Side-chain swaps in a minibinder for guanylate kinase

Our target was guanylate kinase from Halanaerobiales, with this sequence: MNKGILFVLSGPSGVGKNTVLDELFKEFDGVSYSVSATTREARNGEIEGEDYFFISEDKFKEISADNGFIESALVHGHYYGTPKKFVDKKLSEGEDIILEIDTQGAKQVREKYPDAVYIFLLPPSLEELEHRLDKRGSENNKAKNIRLENARKELKEVHNYDYEVINDSLSKAVSEIKKIIIAEQKRRDQDD

The starting minibinder was: MSELKRRLKETAEKLRALYEKYGDPLVRLIFVIVNDIFRDEPEVSEGMLAWGRRKLRQFEAAFQ

A model of the two together, with the target as the first chain:
């Protein structure tokens, strides 16, 4: 009985993790998306248990106190976390899962899942990352410098990852991630 | 200067040479990470050096 594989897709803010993952799921069904819990309210069109598990802040803190999240973060005033019980259950049932998280979340996941497959999404250059951050809005120099320093901190984490994929062309990045997932699935099947 | 920073600098120099010779965009990015991000870190780890050297070996094999 083969246990499911946990894949972790991370990379610096602005690198396009969500876009790459959305495109991956349009053309590849060999891996499932992981559903997070959040304390923000659902927006129009979001579905409980598919987009997020929408829970109260009190419930989030209760789960967190019991170490029930494999990673969690505070983002723009709302908590987000990956429920450990749901991930463990899916893996035990043989389901392969991909988790899209920032580099701080990946550090937390690595402590509990050292055998997961870690994929780092890279920009084509530091200059291109800066341009992508600028396109999200006009910011003053102080805010821009803070974001650039955070991006540099995030890039330091790349040495902790099993694979690196450049997001220059969306189709090429998706193709490389598919190849990694298929290769790891084959390795698991050959080992058993 | 620490041994790790010295070896990291050596690795960066070799990555620069590969980029100057072949012009590969990924080699340039890895050089920038090793040279400008890892080397600036006050606390360079064995993992940073090992990763940089692994990438260098991978590129050397790919271009030969």
């Amino acid at each position: 009985m083969n246990k499911g594989i946990l894949f972790v897709l991370s990379g610096p803010s602005g690198v396009g993790k969500n876009t790459v993952l959305d495109e991956l799921f349009k053309e590849f069904d060999g891996v499932s998306y992981s559903v997070s819990a959040t304390t923000r309210e659902a927006r129009n069109g979001e579905i409980e248990g598919e987009d997020y598990f929408f829970i109260s802040e009190d419930k989030f803190k209760e789960i967190s106190a019991d170490n029930g999240f494999i990673e969690s973060a505070l983002v723009h005033g709302h908590y987000y976390g990956t429920p450990k019980k749901f991930v463990d259950k899916k893996l035990s049932e043989g389901e392969d899962i991909i988790l899209e998280i920032d580099t701080q979340g990946a550090k937390q996941v690595r402590e509990k899942y050292p055998d997961a497959v870690y994929i780092f999404l890279l920009p084509p250059s530091l200059e291109e990352l800066e341009h992508r951050l600028d396109k999200r809005g006009s910011e003053n120099n102080k805010a821009k410098n803070i974001r650039l320093e955070n991006a540099r901190k995030e890039l330091k984490e790349v040495h902790n990852y099993d694979y690196e994929v450049i997001n220059d062309s969306l189709s090429k990045a998706v193709s490389e991630i598919k190849k990694i997932i298929i290769a790891e699935q084959k390795r698991r099947d050959q080992d058993d | 200067m620490s041994e790790l920073k010295r070896r990291l600098k050596e690795t960066a120099e070799k990555l620069r040479a590969l980029y100057e010779k072949y012009g590969d965009p990924l080699v340039r990015l890895i050089f920038v990470i090793v040279n400008d991000i890892f080397r600036d870190e006050p606390e360079v780890s064995e993992g940073m050096l090992a990763w940089g050297r692994r990438k260098l070996r991978q590129f050397e094999a790919a271009f030969q």

Every structure and binding effect you will hear about was computed with a model, and none was measured.

We began with I37P and M48V, and the predicted verdict was detrimental. In the parent, meaning the best design so far, binder I37 in helix 2 lay against the target's L126, L155 and K156, while M48 in helix 3 rested on target H159. The variant could not be placed reliably. Proline disrupts helices and valine has less reach than methionine, so either swap could have been responsible. We kept the starting design.

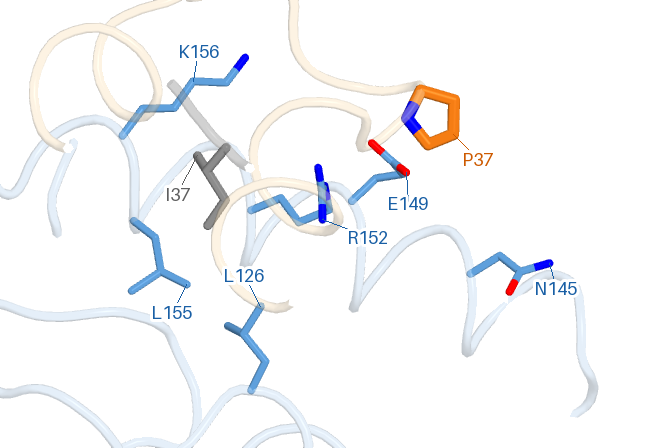
I37P overlaid on the parent's pose near target L126, L155 and K156, with the old side chain gray, the new one orange and target residues blue. The close-ups each come from a single predicted structure, whose polar contacts are dashed; some don't hold up in repeat predictions, and the text doesn't count them.

Next came L29H with W51T, which the model placed far below the parent. Binder L29 in helix 2 had touched target L122 and S125. W51 in helix 3 had covered target V158, H159 and E164, and hydrogen-bonded to that glutamate. Again no dependable pose emerged. Making one hydrophobic contact polar while shrinking another plausibly removed too much of the interface, and we dropped both swaps.

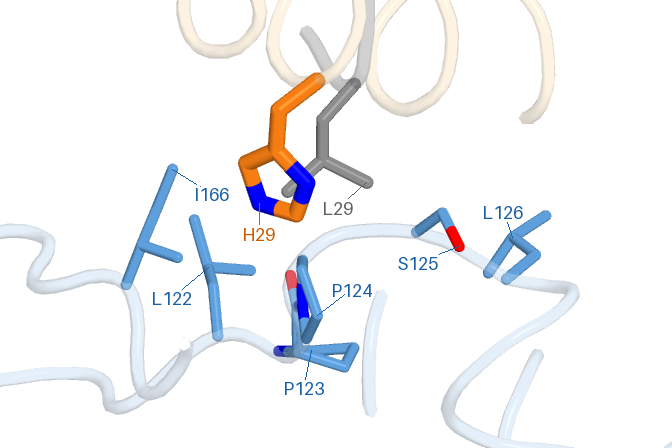
L29H overlaid on the parent's pose near target L122, S125 and L126.

In the D36R and F38Y variant, the predicted hold on the target was much weaker. Both positions lie in helix 2, where D36 had made a backbone hydrogen bond with target R152, and F38 had met target K156, V158 and H159. The binding arrangement was now uncertain. An arginine near the target's R152 and K156 would invite repulsion, though we could not separate that from the tyrosine's effect. The parent stayed.

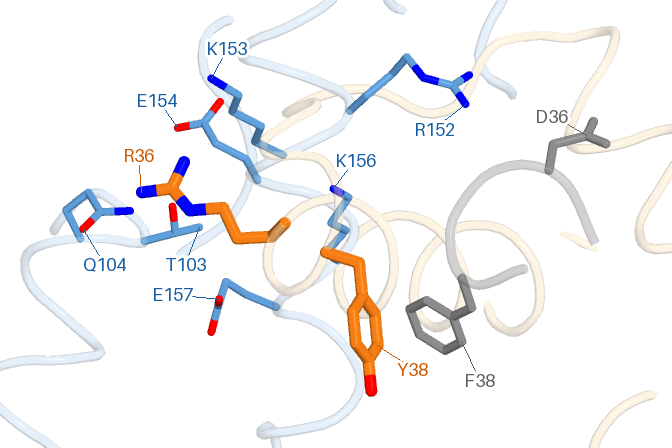
D36R and F38Y overlaid on the parent's pose near target R152, K153 and K156.

In this model, Y22H with F38H appeared to leave the binder far better at binding. Position 22, in helix 1, had no consistent contact before or after, and H38 gave up those the phenylalanine had made. The binder settled differently, however. Its L29 traded target L122 for P123 and L126, and its I33 gained target L155, while D36 lost its backbone hydrogen bond and E41 its packing against target K156. Perhaps this seating suited the hydrophobic face of helix 2, but neither histidine could take sole credit. This became the parent.

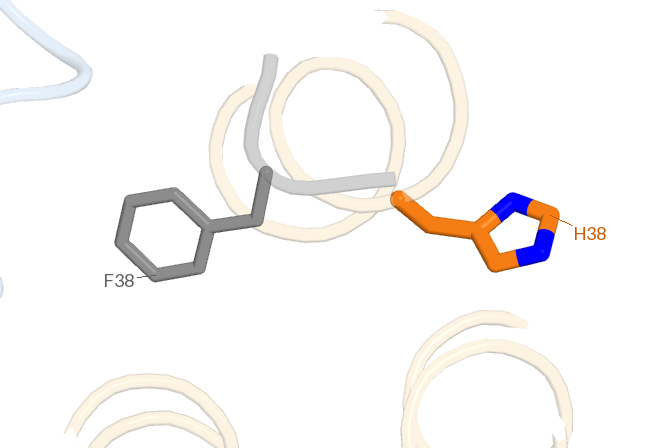
F38H with the old binder overlaid on the new pose, where no target residue is close enough to be drawn.

For I33L with R39L, both in helix 2, the predicted verdict was strongly detrimental. L33 kept the isoleucine's contacts with target L155 and V158 and added L122, and L39 removed a positive charge from beside target R152. That sounds helpful, but the binder moved. Its L29 left target P123 and L126 for L122 and I166, and R28 lost a salt bridge to target E127. Partly undoing the new seating may have been the cost, and we kept neither swap.

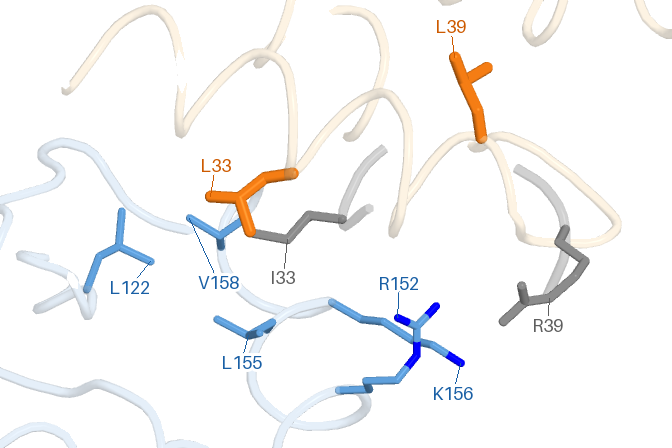
I33L and R39L with target L122, R152, L155 and V158.

The computation put R28K with W51K far below the parent. Binder R28, in helix 2, had paired with target E127, and W51 had lain across target V158, H159 and E164. With no trustworthy pose, we could only reason from chemistry. Lysine preserves the charge at 28 but cannot supply a broad ring at 51, making the missing tryptophan the likelier cause. The parent was unchanged.

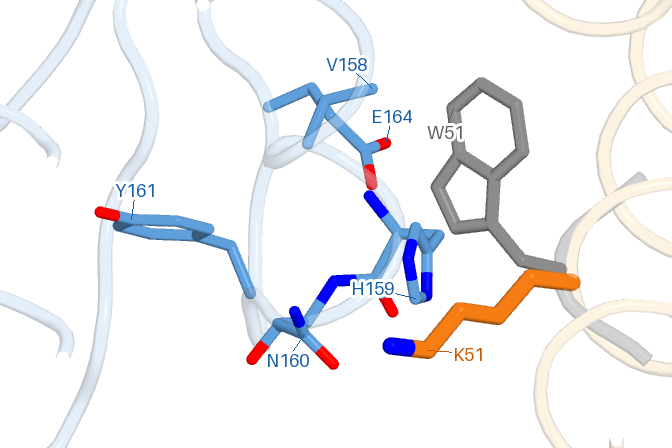
W51K overlaid on the parent's pose near target V158, H159 and E164.

With L26Q alone, the modelled hold on the target was stronger. This leucine in helix 2 had simply leaned against target I166. Glutamine kept that contact and added hydrogen bonding to the backbone of target P123 and P124, although binder I37 lost touch with target H159. Proline has no backbone NH but does offer a carbonyl oxygen, so an amide side chain probably suited this loop by donating to it. We carried Q26 forward.

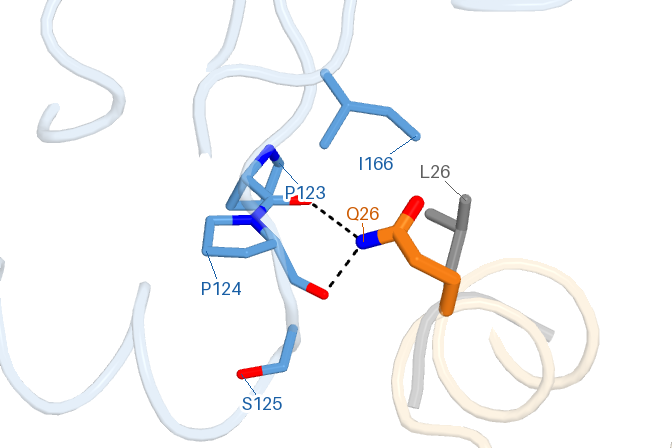
L26Q with target P123, P124 and I166.

Q26I with R28T appeared, in the model, to make the binder worse at binding. Isoleucine sat against target P124 and I166 but could not hydrogen-bond to the loop. R28 by now only grazed target L126, and threonine made no lasting contact. The lost hydrogen bonding seemed the more likely explanation, though the swaps came together. We discarded both.

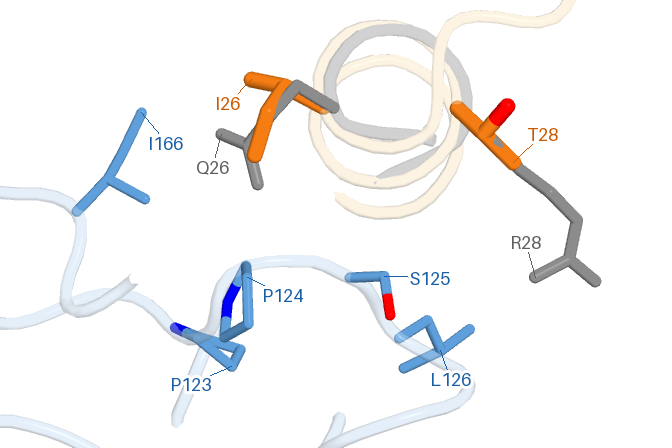
Q26I and R28T with target P123, P124, L126 and I166.

We then evaluated D36Q, and it was predicted to be highly detrimental. In this parent, binder D36 formed a salt bridge with target R152 and lay against K156. Glutamine still touched both, but the salt bridge was gone. Because this was a single swap, it gave us good reason to think that this basic patch needed a negative charge more than mere contact. We kept D36.

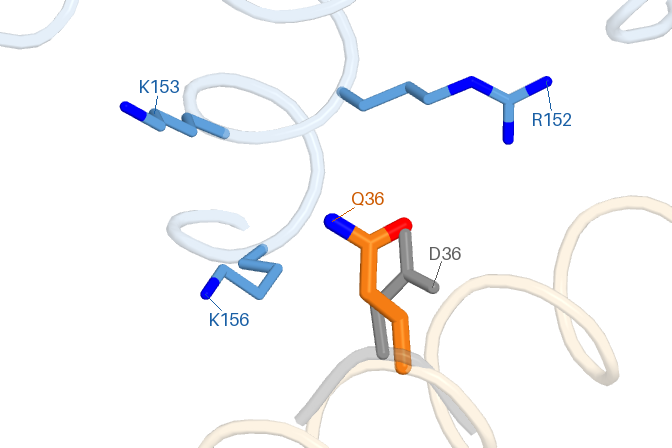
D36Q with target R152, K153 and K156.

The calculation placed W51Y with R53E, both in helix 3, above the parent. Tyrosine did what tryptophan had done, covering target V158, H159 and E164 and hydrogen-bonding to E164. Position 53 stayed out of regular contact, while binder K55 gained packing against target E164. The smaller ring may have made room for that lysine, or the charge reversal may have acted indirectly. The contacts did not settle it, and both swaps went forward.

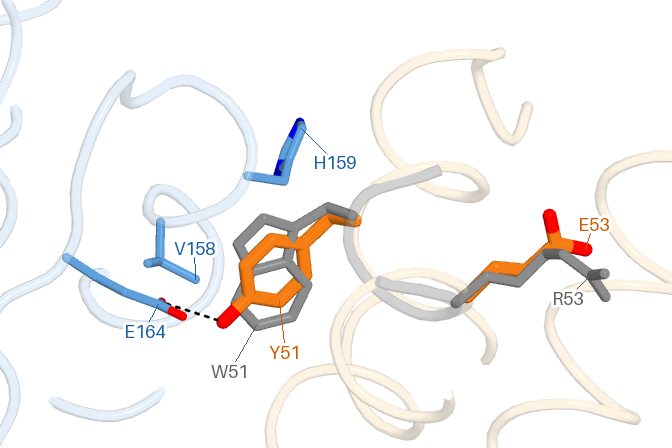
W51Y and R53E with target V158, H159 and E164.

In the R39Y and E41K variant, the computed grip was weaker. Tyrosine removed the like charge near target R152 but found no stable partner. E41, in the loop after helix 2, had formed a salt bridge with target K156, and lysine lost it. Putting a positive residue in place of that acid probably outweighed any relief at 39, so the parent stood.

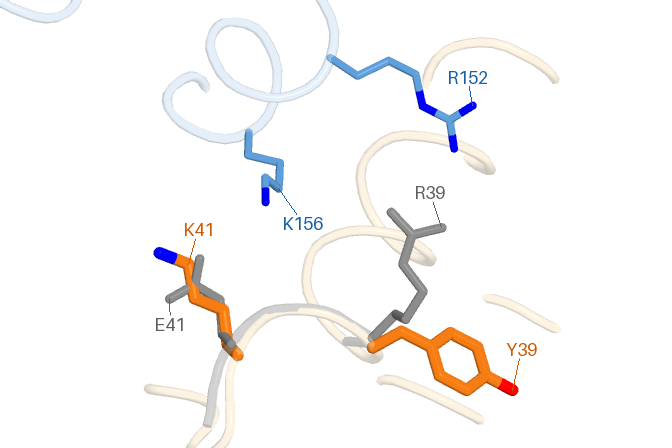
R39Y and E41K with target R152 and K156.

The single swap D40A also seemed, in the model, to leave the binder worse at binding. This aspartate in helix 2 had been another salt-bridge partner for target K156, which alanine only brushed. Binder E41 lost its own bridge too, and R39 was no longer close to target R152. The two acids may therefore have been holding the lysine together. We retained D40.

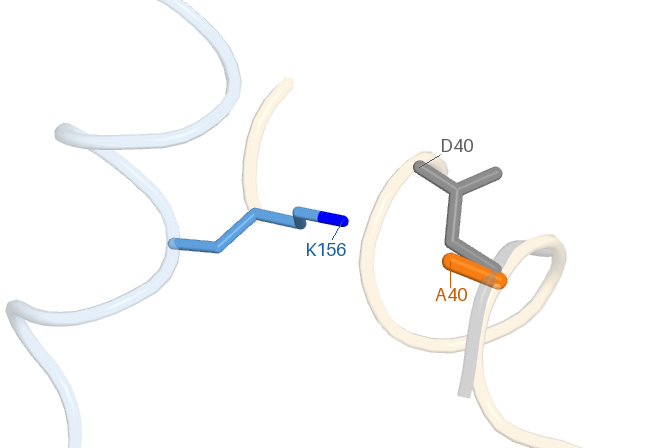
D40A with target K156.

For P25M, the predicted verdict was inconsequential. The proline, early in helix 2, had made only glancing contact with target P124 and S125. Methionine reached target E127 instead, but a nonpolar side chain has little to offer a carboxylate, which may be why the new contact brought no clear gain. We stayed with proline.

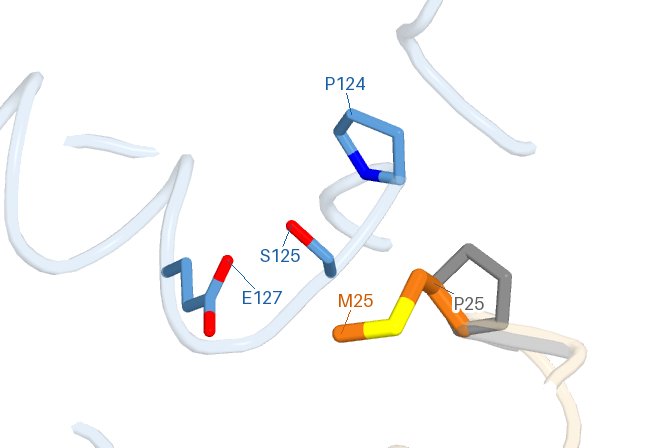
P25M with target P124, S125 and E127.

The model ranked P25A with Q26L far below the parent. Alanine just skimmed target P124 and I166, and leucine kept I166 but lost the hydrogen bonding to the loop. Further along, binder V32 came away from target L126, and D36 from K156. The drop was larger than the earlier gain from L26Q, so losing the proline may have contributed as well. Neither swap was kept.

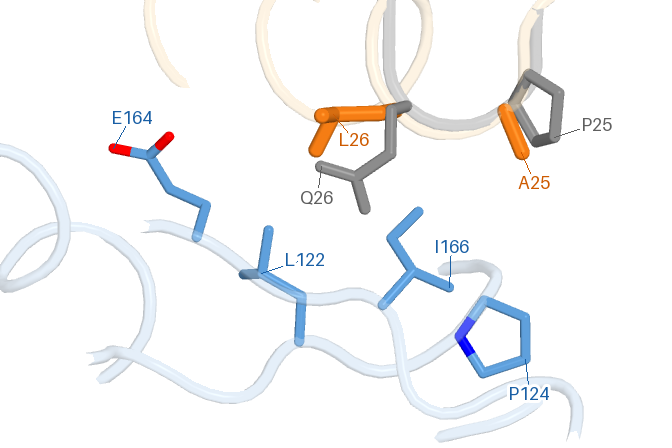
P25A and Q26L, with the old binder overlaid on the new pose, near target L122, P124 and I166.

With G47A, the expected hold on the target was essentially unchanged. Glycine and alanine alike made only marginal contact with target H159 from helix 3. Alanine generally favors a helix, but its methyl group apparently added little at this edge of the interface, and the parent remained.

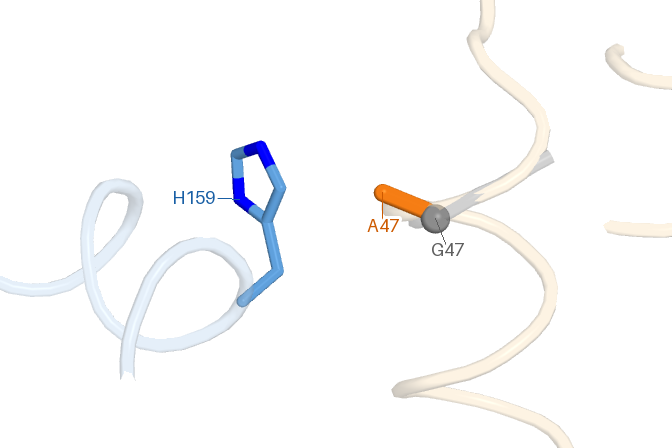
G47A with target H159.

In the model, Q26Y with Y51L left the binder worse at binding. Y26 lay against target L122 and I166 without the backbone hydrogen bonding. L51 kept target V158 and H159 but lost E164, and binder K55 lost its packing there too. Both swaps gave up hydrogen bonds while keeping nonpolar contact, so either could explain the decline. We set them aside.

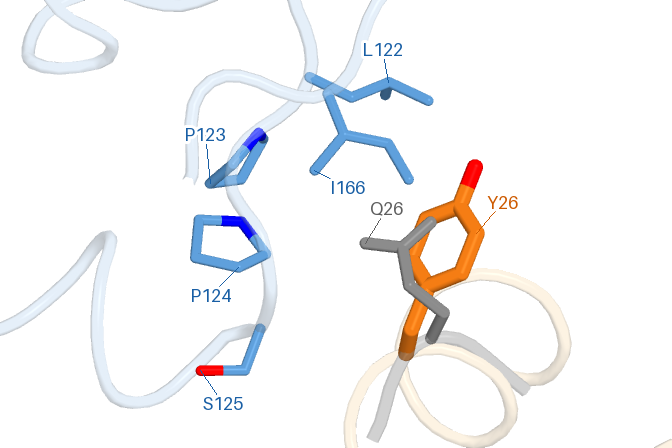
Q26Y with target L122, P123, P124 and I166.

The best design overall thus carried Y22H, L26Q, F38H, W51Y and R53E. It had a confidently modelled interface and was predicted to bind far better than the start. Its sequence was: MSELKRRLKETAEKLRALYEKHGDPQVRLIFVIVNDIHRDEPEVSEGMLAYGERKLRQFEAAFQ

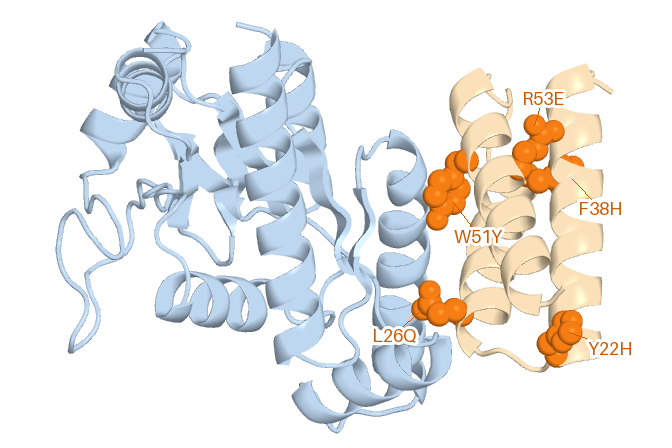
The final complex, with the target pale blue, the binder pale orange and the side chains that differ from the start as orange spheres.

So what did this target want? The predictions favored a hydrophobic face on binder helix 2, with L29, V32 and I33 against target P123, L126, L155 and V158, and I37 against K156. At one end they favored glutamine at 26, hydrogen-bonding to the target's proline loop. At the other they favored acids, with D36 for target R152, and D40 and E41 for K156. Single swaps supported Q26, D36 and D40 most directly. On helix 3, the preferred design had a hydrogen-bonding aromatic at 51, spanning target V158, H159 and E164, flanked by M48 on H159 and K55 paired with E164.

The predictions argued against neutralizing or reversing those acids, giving up the amide at 26, or losing the ring at 51. Proline at 37, histidine at 29 and leucine at 33 were also suspect, though each was tested only in a pair. Extra contact alone did not ensure improvement, and the largest predicted gain came with two histidines that had no regular contact with the target, so the seating of the whole binder deserved a look after every swap.